The target is the Halobacterial output domain-containing protein from Halobacteria, possibly a single domain of it.

Target sequence: MTERDDSTLAKSTEYGYDGRISPSVAVVLGIAEHEQCDPDILDFTLYEFVDPDALDSLVRGNHRLETNSTEVKVIVDDYDVSVQGDTVVVTDRTH

Starting nanobody (VHH), numbered sequentially along the chain: QVQLQESGGGLVQAGGSLRLSCAASGNPYDLRTMGWYRQAPGKEREFVAAINSKGNTSYADSVKGRFTISRDNAKNTVYLQMNSLKPEDTAVYYCASRNGRYWGQGTQVTVSS

The predicted pose of the binder on its target:
Amino acid sequence: MTERDDSTLAKSTEYGYDGRISPSVAVVLGIAEHEQCDPDILDFTLYEFVDPDALDSLVRGNHRLETNSTEVKVIVDDYDVSVQGDTVVVTDRTH
Amino acid sequence: QVQLQESGGGLVQAGGSLRLSCAASGNPYDLRTMGWYRQAPGKEREFVAAINSKGNTSYADSVKGRFTISRDNAKNTVYLQMNSLKPEDTAVYYCASRNGRYWGQGTQVTVSS
Repeated sequence: MTERDDSTLAKSTEYGYDGRISPSVAVVLGIAEHEQCDPDILDFTLYEFVDPDALDSLVRGNHRLETNSTEVKVIVDDYDVSVQGDTVVVTDRTH
Repeated sequence: QVQLQESGGGLVQAGGSLRLSCAASGNPYDLRTMGWYRQAPGKEREFVAAINSKGNTSYADSVKGRFTISRDNAKNTVYLQMNSLKPEDTAVYYCASRNGRYWGQGTQVTVSS
């Protein structure tokens, strides 16, 4: 097994963000961190997979309840993405 | 699996130019973002340039304005045009796909003063 034979174990990245950026922006930045690349070279537009305003409302709407317990799971391009509170988790999808 | 084959390296005088090529084959998903990294003796491998499948590019600050990455999707080939070369550009240049998840064998570029 080589160092790059991780196809049987999905690569995962946690990306923490603060309230100065929206959850939808954090998803894009989290994927860029996961891919270790500039966001400008990502091969997708978030809107192709999820309505950014809807995502933001689902995540931020729970802020008023002080629990931040809502977890939103979406498939974006080649990734499984989970957003809960101030954390985005990006995982490679298996093919 | 991904296979990457670099060519075009060599010896060149400072101020000169070289064009690197990388022939790629493999899973299309792994070949959307392509790029170049380099490693000089005794140094860590560093990012040089990347291009996505739509043609958007990103460059290291040290090469901006001197290097241009491009691609020919019909040929699955990525190019690095290197102009105004400096001795500091001396390194093994690696073609990479998916931001360094896959690498070629590398091609040596040597810039003499």

All structures and effects here are computational, with a prediction rather than an experiment deciding each outcome.

The first mutant, K54R in CDR2, leaves predicted affinity about the same. Lys54 only grazes the target, whereas arginine hydrogen-bonds to the backbone of target Asp43, rests against Phe44 and forms a salt bridge with Glu48. The added contacts bring no evident benefit, and the starting design remains the parent sequence.

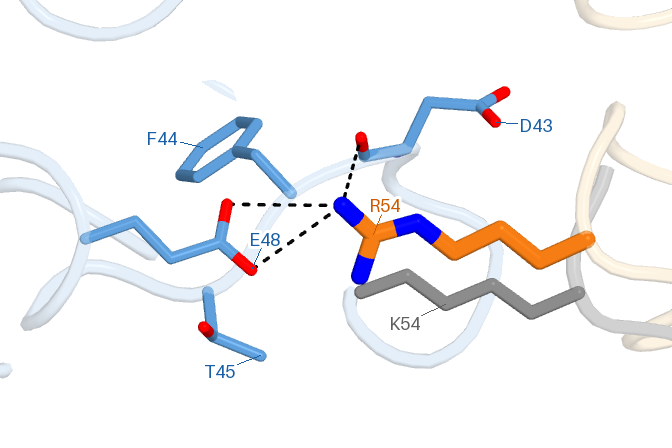
K54R is shown with the old side chain in gray, the new one in orange, and target Asp43, Phe44, Thr45 and Glu48 in blue. Dashes in these pictures mark polar contacts in a single prediction; the text goes by what most predictions agree on, which may be fewer bonds.

With N52S, also in CDR2, predicted affinity falls. Asn52 hydrogen-bonds to the backbone of target Ile41 and Leu42 and lies against Ile41 and Asp43. The mutant cannot be placed reliably, perhaps because serine is too short to reach that backbone.

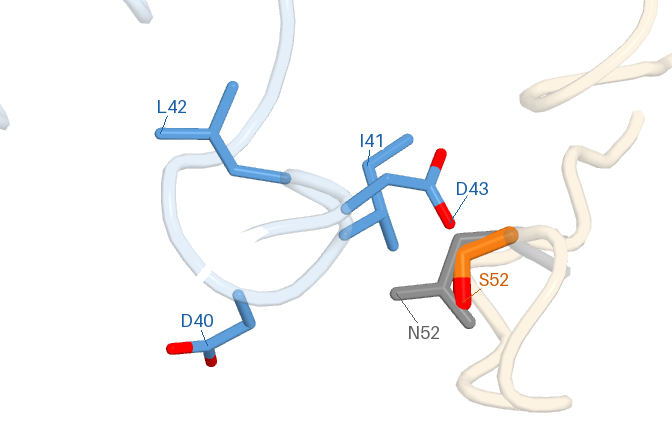
N52S is shown beside target Asp40, Ile41, Leu42 and Asp43.

T33K in CDR1 has a large negative predicted effect. Thr33 hydrogen-bonds to target Asp43, while the lysine mutant has no dependable binding mode. A positive charge might seem to suit the aspartate, but the long side chain probably does not fit.

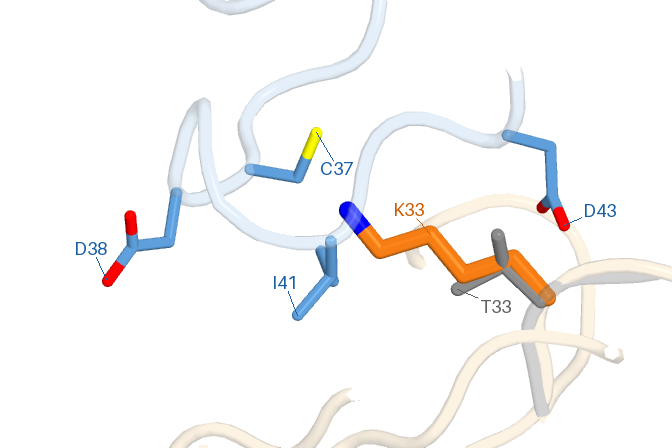
T33K is laid onto the parent pose, near target Cys37, Asp38, Ile41 and Asp43.

The CDR2 mutation T57K is predicted to be neutral and is not kept. Both threonine and lysine merely brush target Ile41, suggesting a peripheral position.

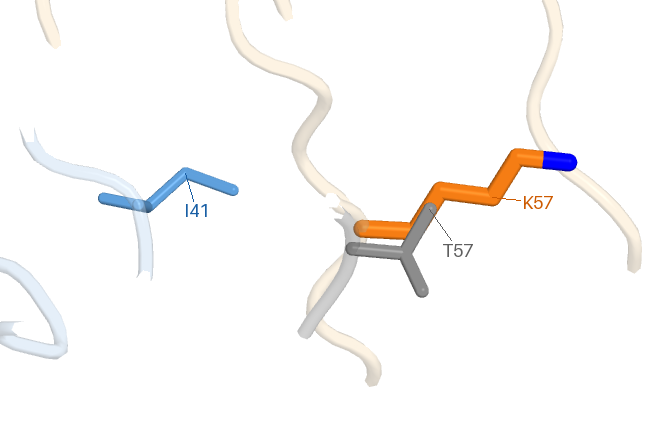
T57K is shown next to target Ile41.

With N99H in CDR3, predicted affinity rises. Asn99 hydrogen-bonds to the backbone of target Glu35 and touches Cys37; histidine gives up that bond and packs against both residues. Elsewhere, binder Thr33 gains hydrogen bonds to target Ile41 and Asp43, while binder Asn52 loses some contacts and binder Arg98 loses its salt bridge to target Glu35. The ring may cover this helix-to-loop junction better, though the wider adjustments could also contribute. N99H joins the parent sequence.

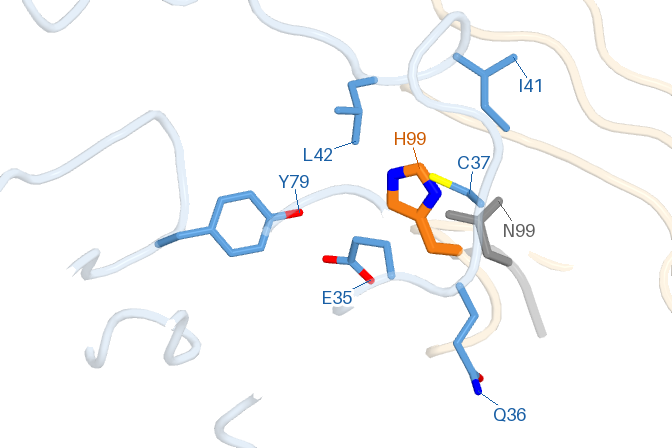
N99H is shown among target Glu35, Gln36, Cys37, Ile41, Leu42 and Tyr79.

N52T lowers predicted affinity sharply. In the parent sequence, Asn52 contacts target Ile41 and hydrogen-bonds to the Leu42 backbone; with threonine, no reliable complex emerges. As with serine, a short hydroxyl side chain seems unable to replace the amide.

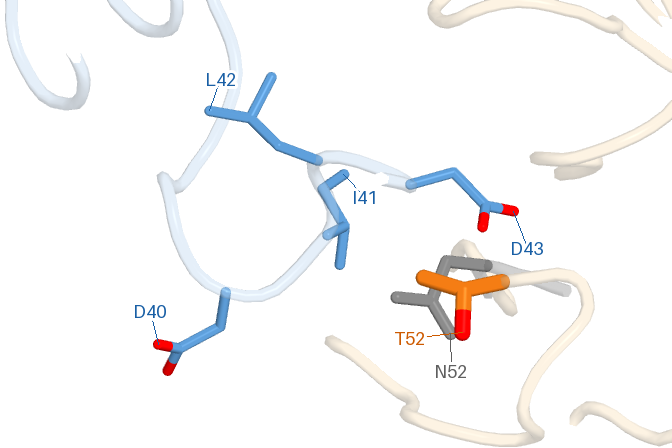
N52T is shown with target Asp40 through Asp43.

For T33G, the predicted effect is strongly negative. Thr33 hydrogen-bonds to target Asp43 and the Ile41 backbone, and the glycine mutant's placement is uncertain. Removing the side chain may leave a gap and loosen CDR1.

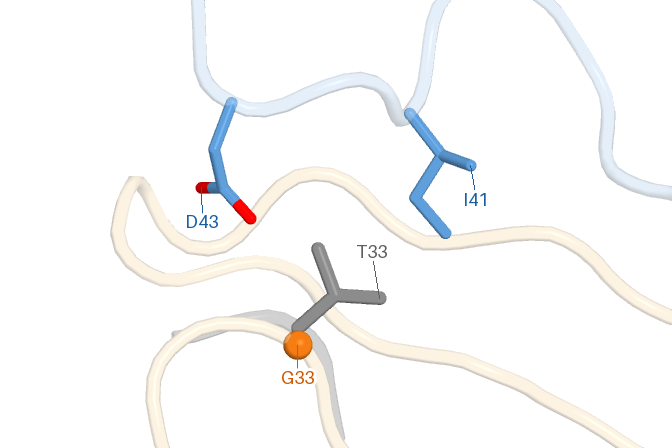
T33G is shown beside target Ile41 and Asp43.

S53G in CDR2 reduces predicted affinity. Ser53 hydrogen-bonds to target Asp43 through both backbone and side chain, and glycine keeps only the backbone bond. The missing hydroxyl is a plausible cause, although binder Thr33 and Asn56 also lose hydrogen bonds while binder Asn52 and Arg98 gain polar contacts.

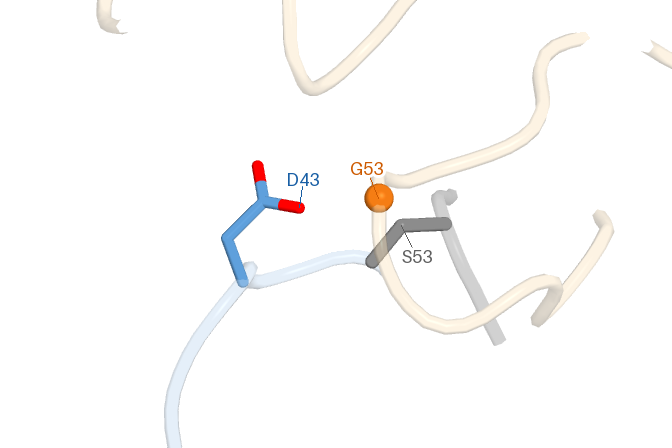
S53G is shown with target Asp43.

At the same position, S53Y has a negative predicted effect. Tyrosine makes neither of serine's hydrogen bonds and hardly meets target Asp43. Its hydroxyl, at the far end of a bulky ring, is probably out of position for the carboxylate.

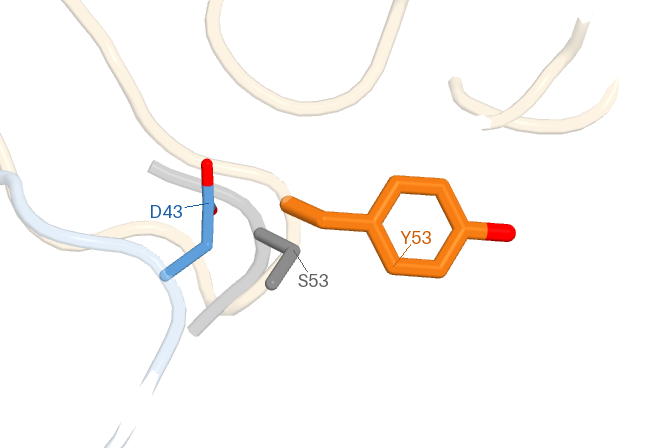
S53Y is shown next to target Asp43.

With Y29G in CDR1, predicted affinity falls steeply. Tyr29 hydrogen-bonds to target Asp77 and leans on Asp78, and without it the nanobody has no well-defined position. The tyrosine likely helps anchor CDR1 to this acidic loop.

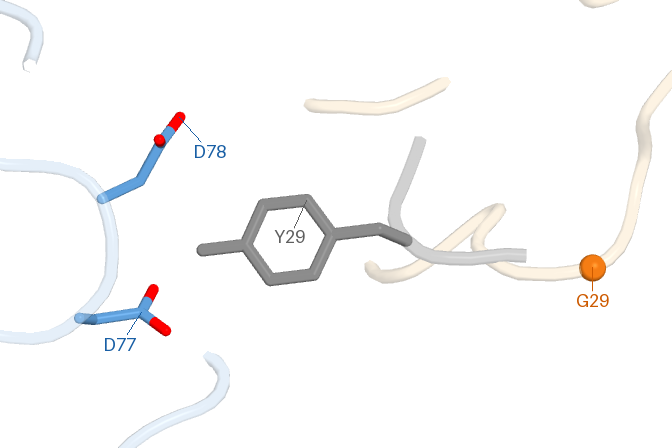
Y29G is laid onto the parent pose, beside target Asp77 and Asp78.

R101F in CDR3 is strongly negative for predicted affinity. Arg101 forms salt bridges with target Glu35, in a helix, and Asp92, in a strand. The mutant yields no trustworthy pose, consistent with an uncharged ring being unable to pair with either carboxylate.

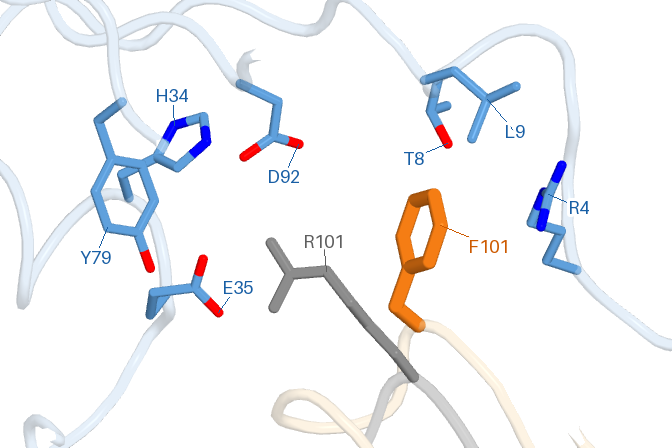
R101F is shown among target residues including His34, Glu35, Tyr79 and Asp92.

H99I causes a large fall in predicted affinity. Isoleucine contacts target Glu35 and Cys37 just as histidine does, so the local contacts do not explain the result. The nanobody shifts, however, and among other changes binder Thr33 and Asn52 lose hydrogen bonds to target Asp43 and Leu42, respectively. A branched aliphatic group may fit here less well than a flat, polar one.

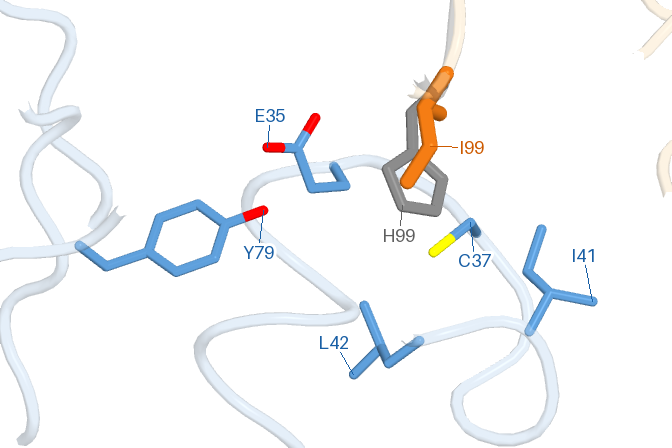
H99I is shown with target Glu35, Cys37, Ile41, Leu42 and Tyr79.

For T33Y, predicted affinity falls far below that of the parent sequence. Threonine's hydrogen bonds to target Ile41 and Asp43 give way to a complex that cannot be modelled with confidence. Together with lysine, this suggests little room for a large residue.

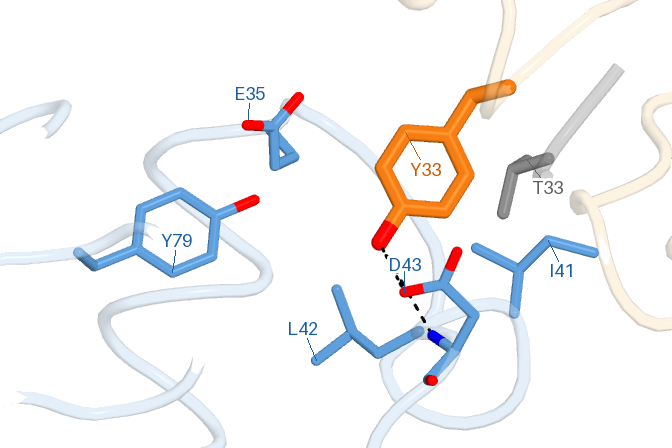
T33Y is shown near target Glu35, Ile41, Leu42, Asp43 and Tyr79.

T33V has a positive predicted effect. Valine loses threonine's hydrogen bonds and instead packs against target Ile41, as binder Ala50 now does too. Binder Arg32 gains a hydrogen bond to the target Asp43 backbone, binder Asn52 switches its backbone partner from target Leu42 to Asp40, and binder Ser58 loses contact with target Asp38. Valine closely matches threonine in shape, so the position appears to need a small, beta-branched residue more than a hydroxyl, with a nonpolar one better suited to the target's isoleucine. T33V is carried forward alongside N99H.

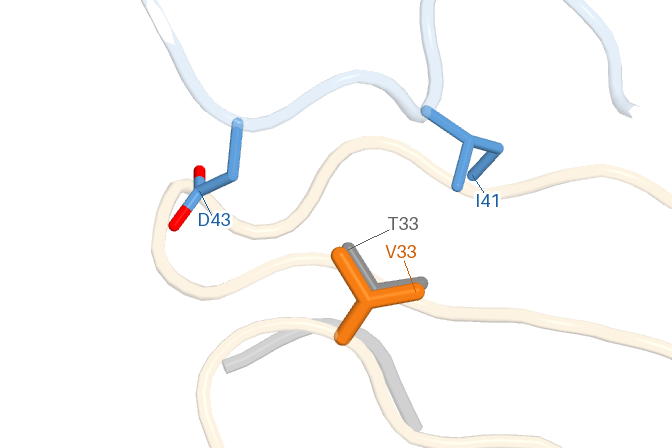
T33V is shown beside target Ile41 and Asp43.

With R101K, predicted affinity falls. Lysine keeps the charge but loses the salt bridges to target Glu35 and Asp92, only skimming the latter. Spanning both acids probably takes arginine's longer reach and broad guanidinium group.

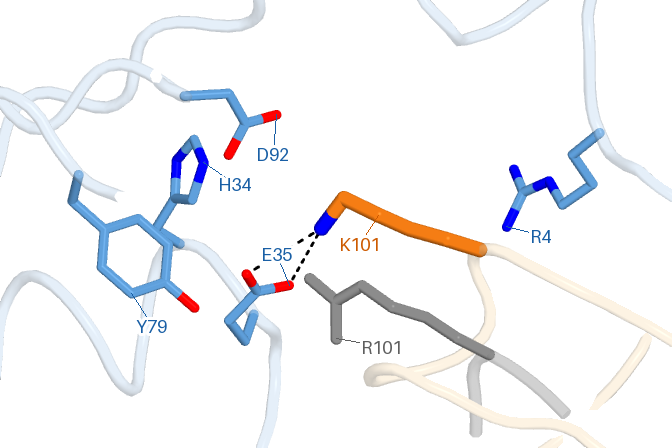
R101K is shown with target Arg4, His34, Glu35, Tyr79 and Asp92.

The predicted effect of R101A is negative and large. Alanine makes no stable contact in place of the salt bridges, and the nanobody moves: binder Val33 leaves target Ile41, while binder Arg32 pairs with target Asp43. Both uncharged replacements cost more than lysine, suggesting that charge matters here as well as geometry.

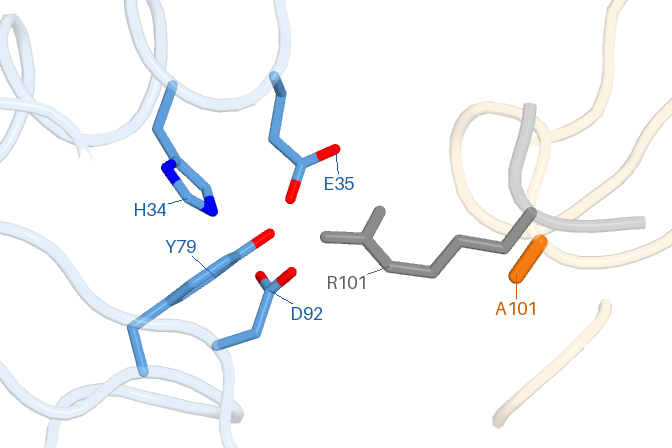
R101A is shown near target His34, Glu35, Tyr79 and Asp92.

K54R, now made in the N99H/T33V parent sequence, leaves predicted affinity essentially unchanged. Lysine's glancing contacts become a salt bridge with target Asp43 and a hydrogen bond to Thr45. Such polar contacts may only repay the cost of displacing water, and the mutation is not retained.

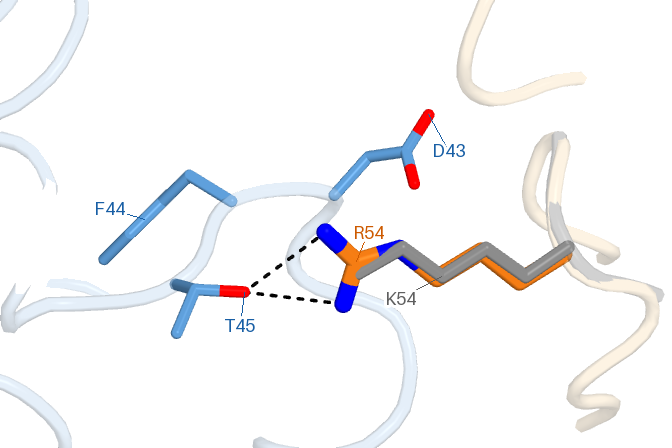
K54R is shown with target Asp43, Phe44 and Thr45.

S58N in CDR2 lowers predicted affinity. Ser58 sits against target Ile41, and asparagine keeps that contact while adding one with Asp38. These contacts do not account for the loss.

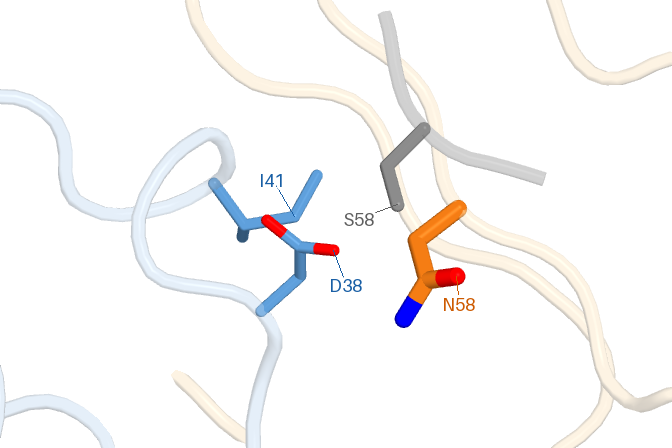
S58N is shown beside target Asp38 and Ile41.

The best design overall is N99H/T33V. Its predicted affinity is far above that of the starting nanobody, and its interface is modelled with moderate confidence.

Final sequence: QVQLQESGGGLVQAGGSLRLSCAASGNPYDLRVMGWYRQAPGKEREFVAAINSKGNTSYADSVKGRFTISRDNAKNTVYLQMNSLKPEDTAVYYCASRHGRYWGQGTQVTVSS

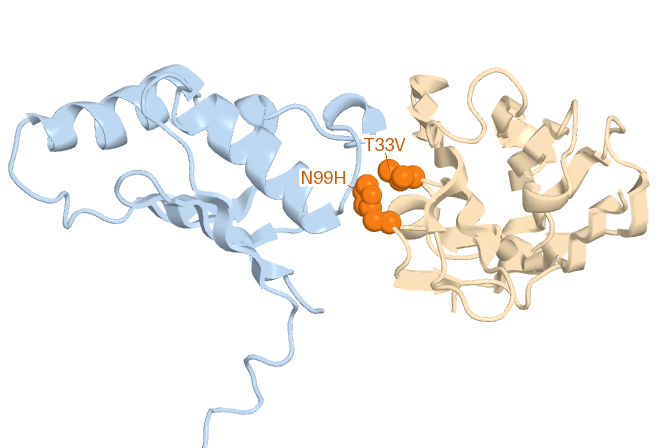
The final complex is shown with the target in pale blue, the binder in pale orange, and binder Val33 and His99 as orange spheres.

The predictions favor a binder that meets this largely acidic surface with well-placed polar groups and fits closely around target Ile41. In CDR3, they favor arginine at position 101 to bridge target Glu35 and Asp92, and histidine at 99 to lie against Glu35. In CDR1, they favor tyrosine at 29 for target Asp77 and Asp78, and a compact, nonpolar valine at 33 for target Ile41. In CDR2, asparagine at 52 reaches the target backbone, and serine at 53 offers a hydroxyl to target Asp43. Binder Arg32 and Arg98 form salt bridges with target Asp77 and Asp78, respectively, though no mutant tests their importance.

The predictions disfavor large residues or glycine at binder position 33, serine or threonine at 52, glycine at 29, glycine or tyrosine at 53, asparagine at 58 and isoleucine at 99. Even lysine does not substitute for Arg101. Extra charge or contacts at positions 54 and 57 bring no predicted gain, so fit at the central positions appears to matter more than added positive charge.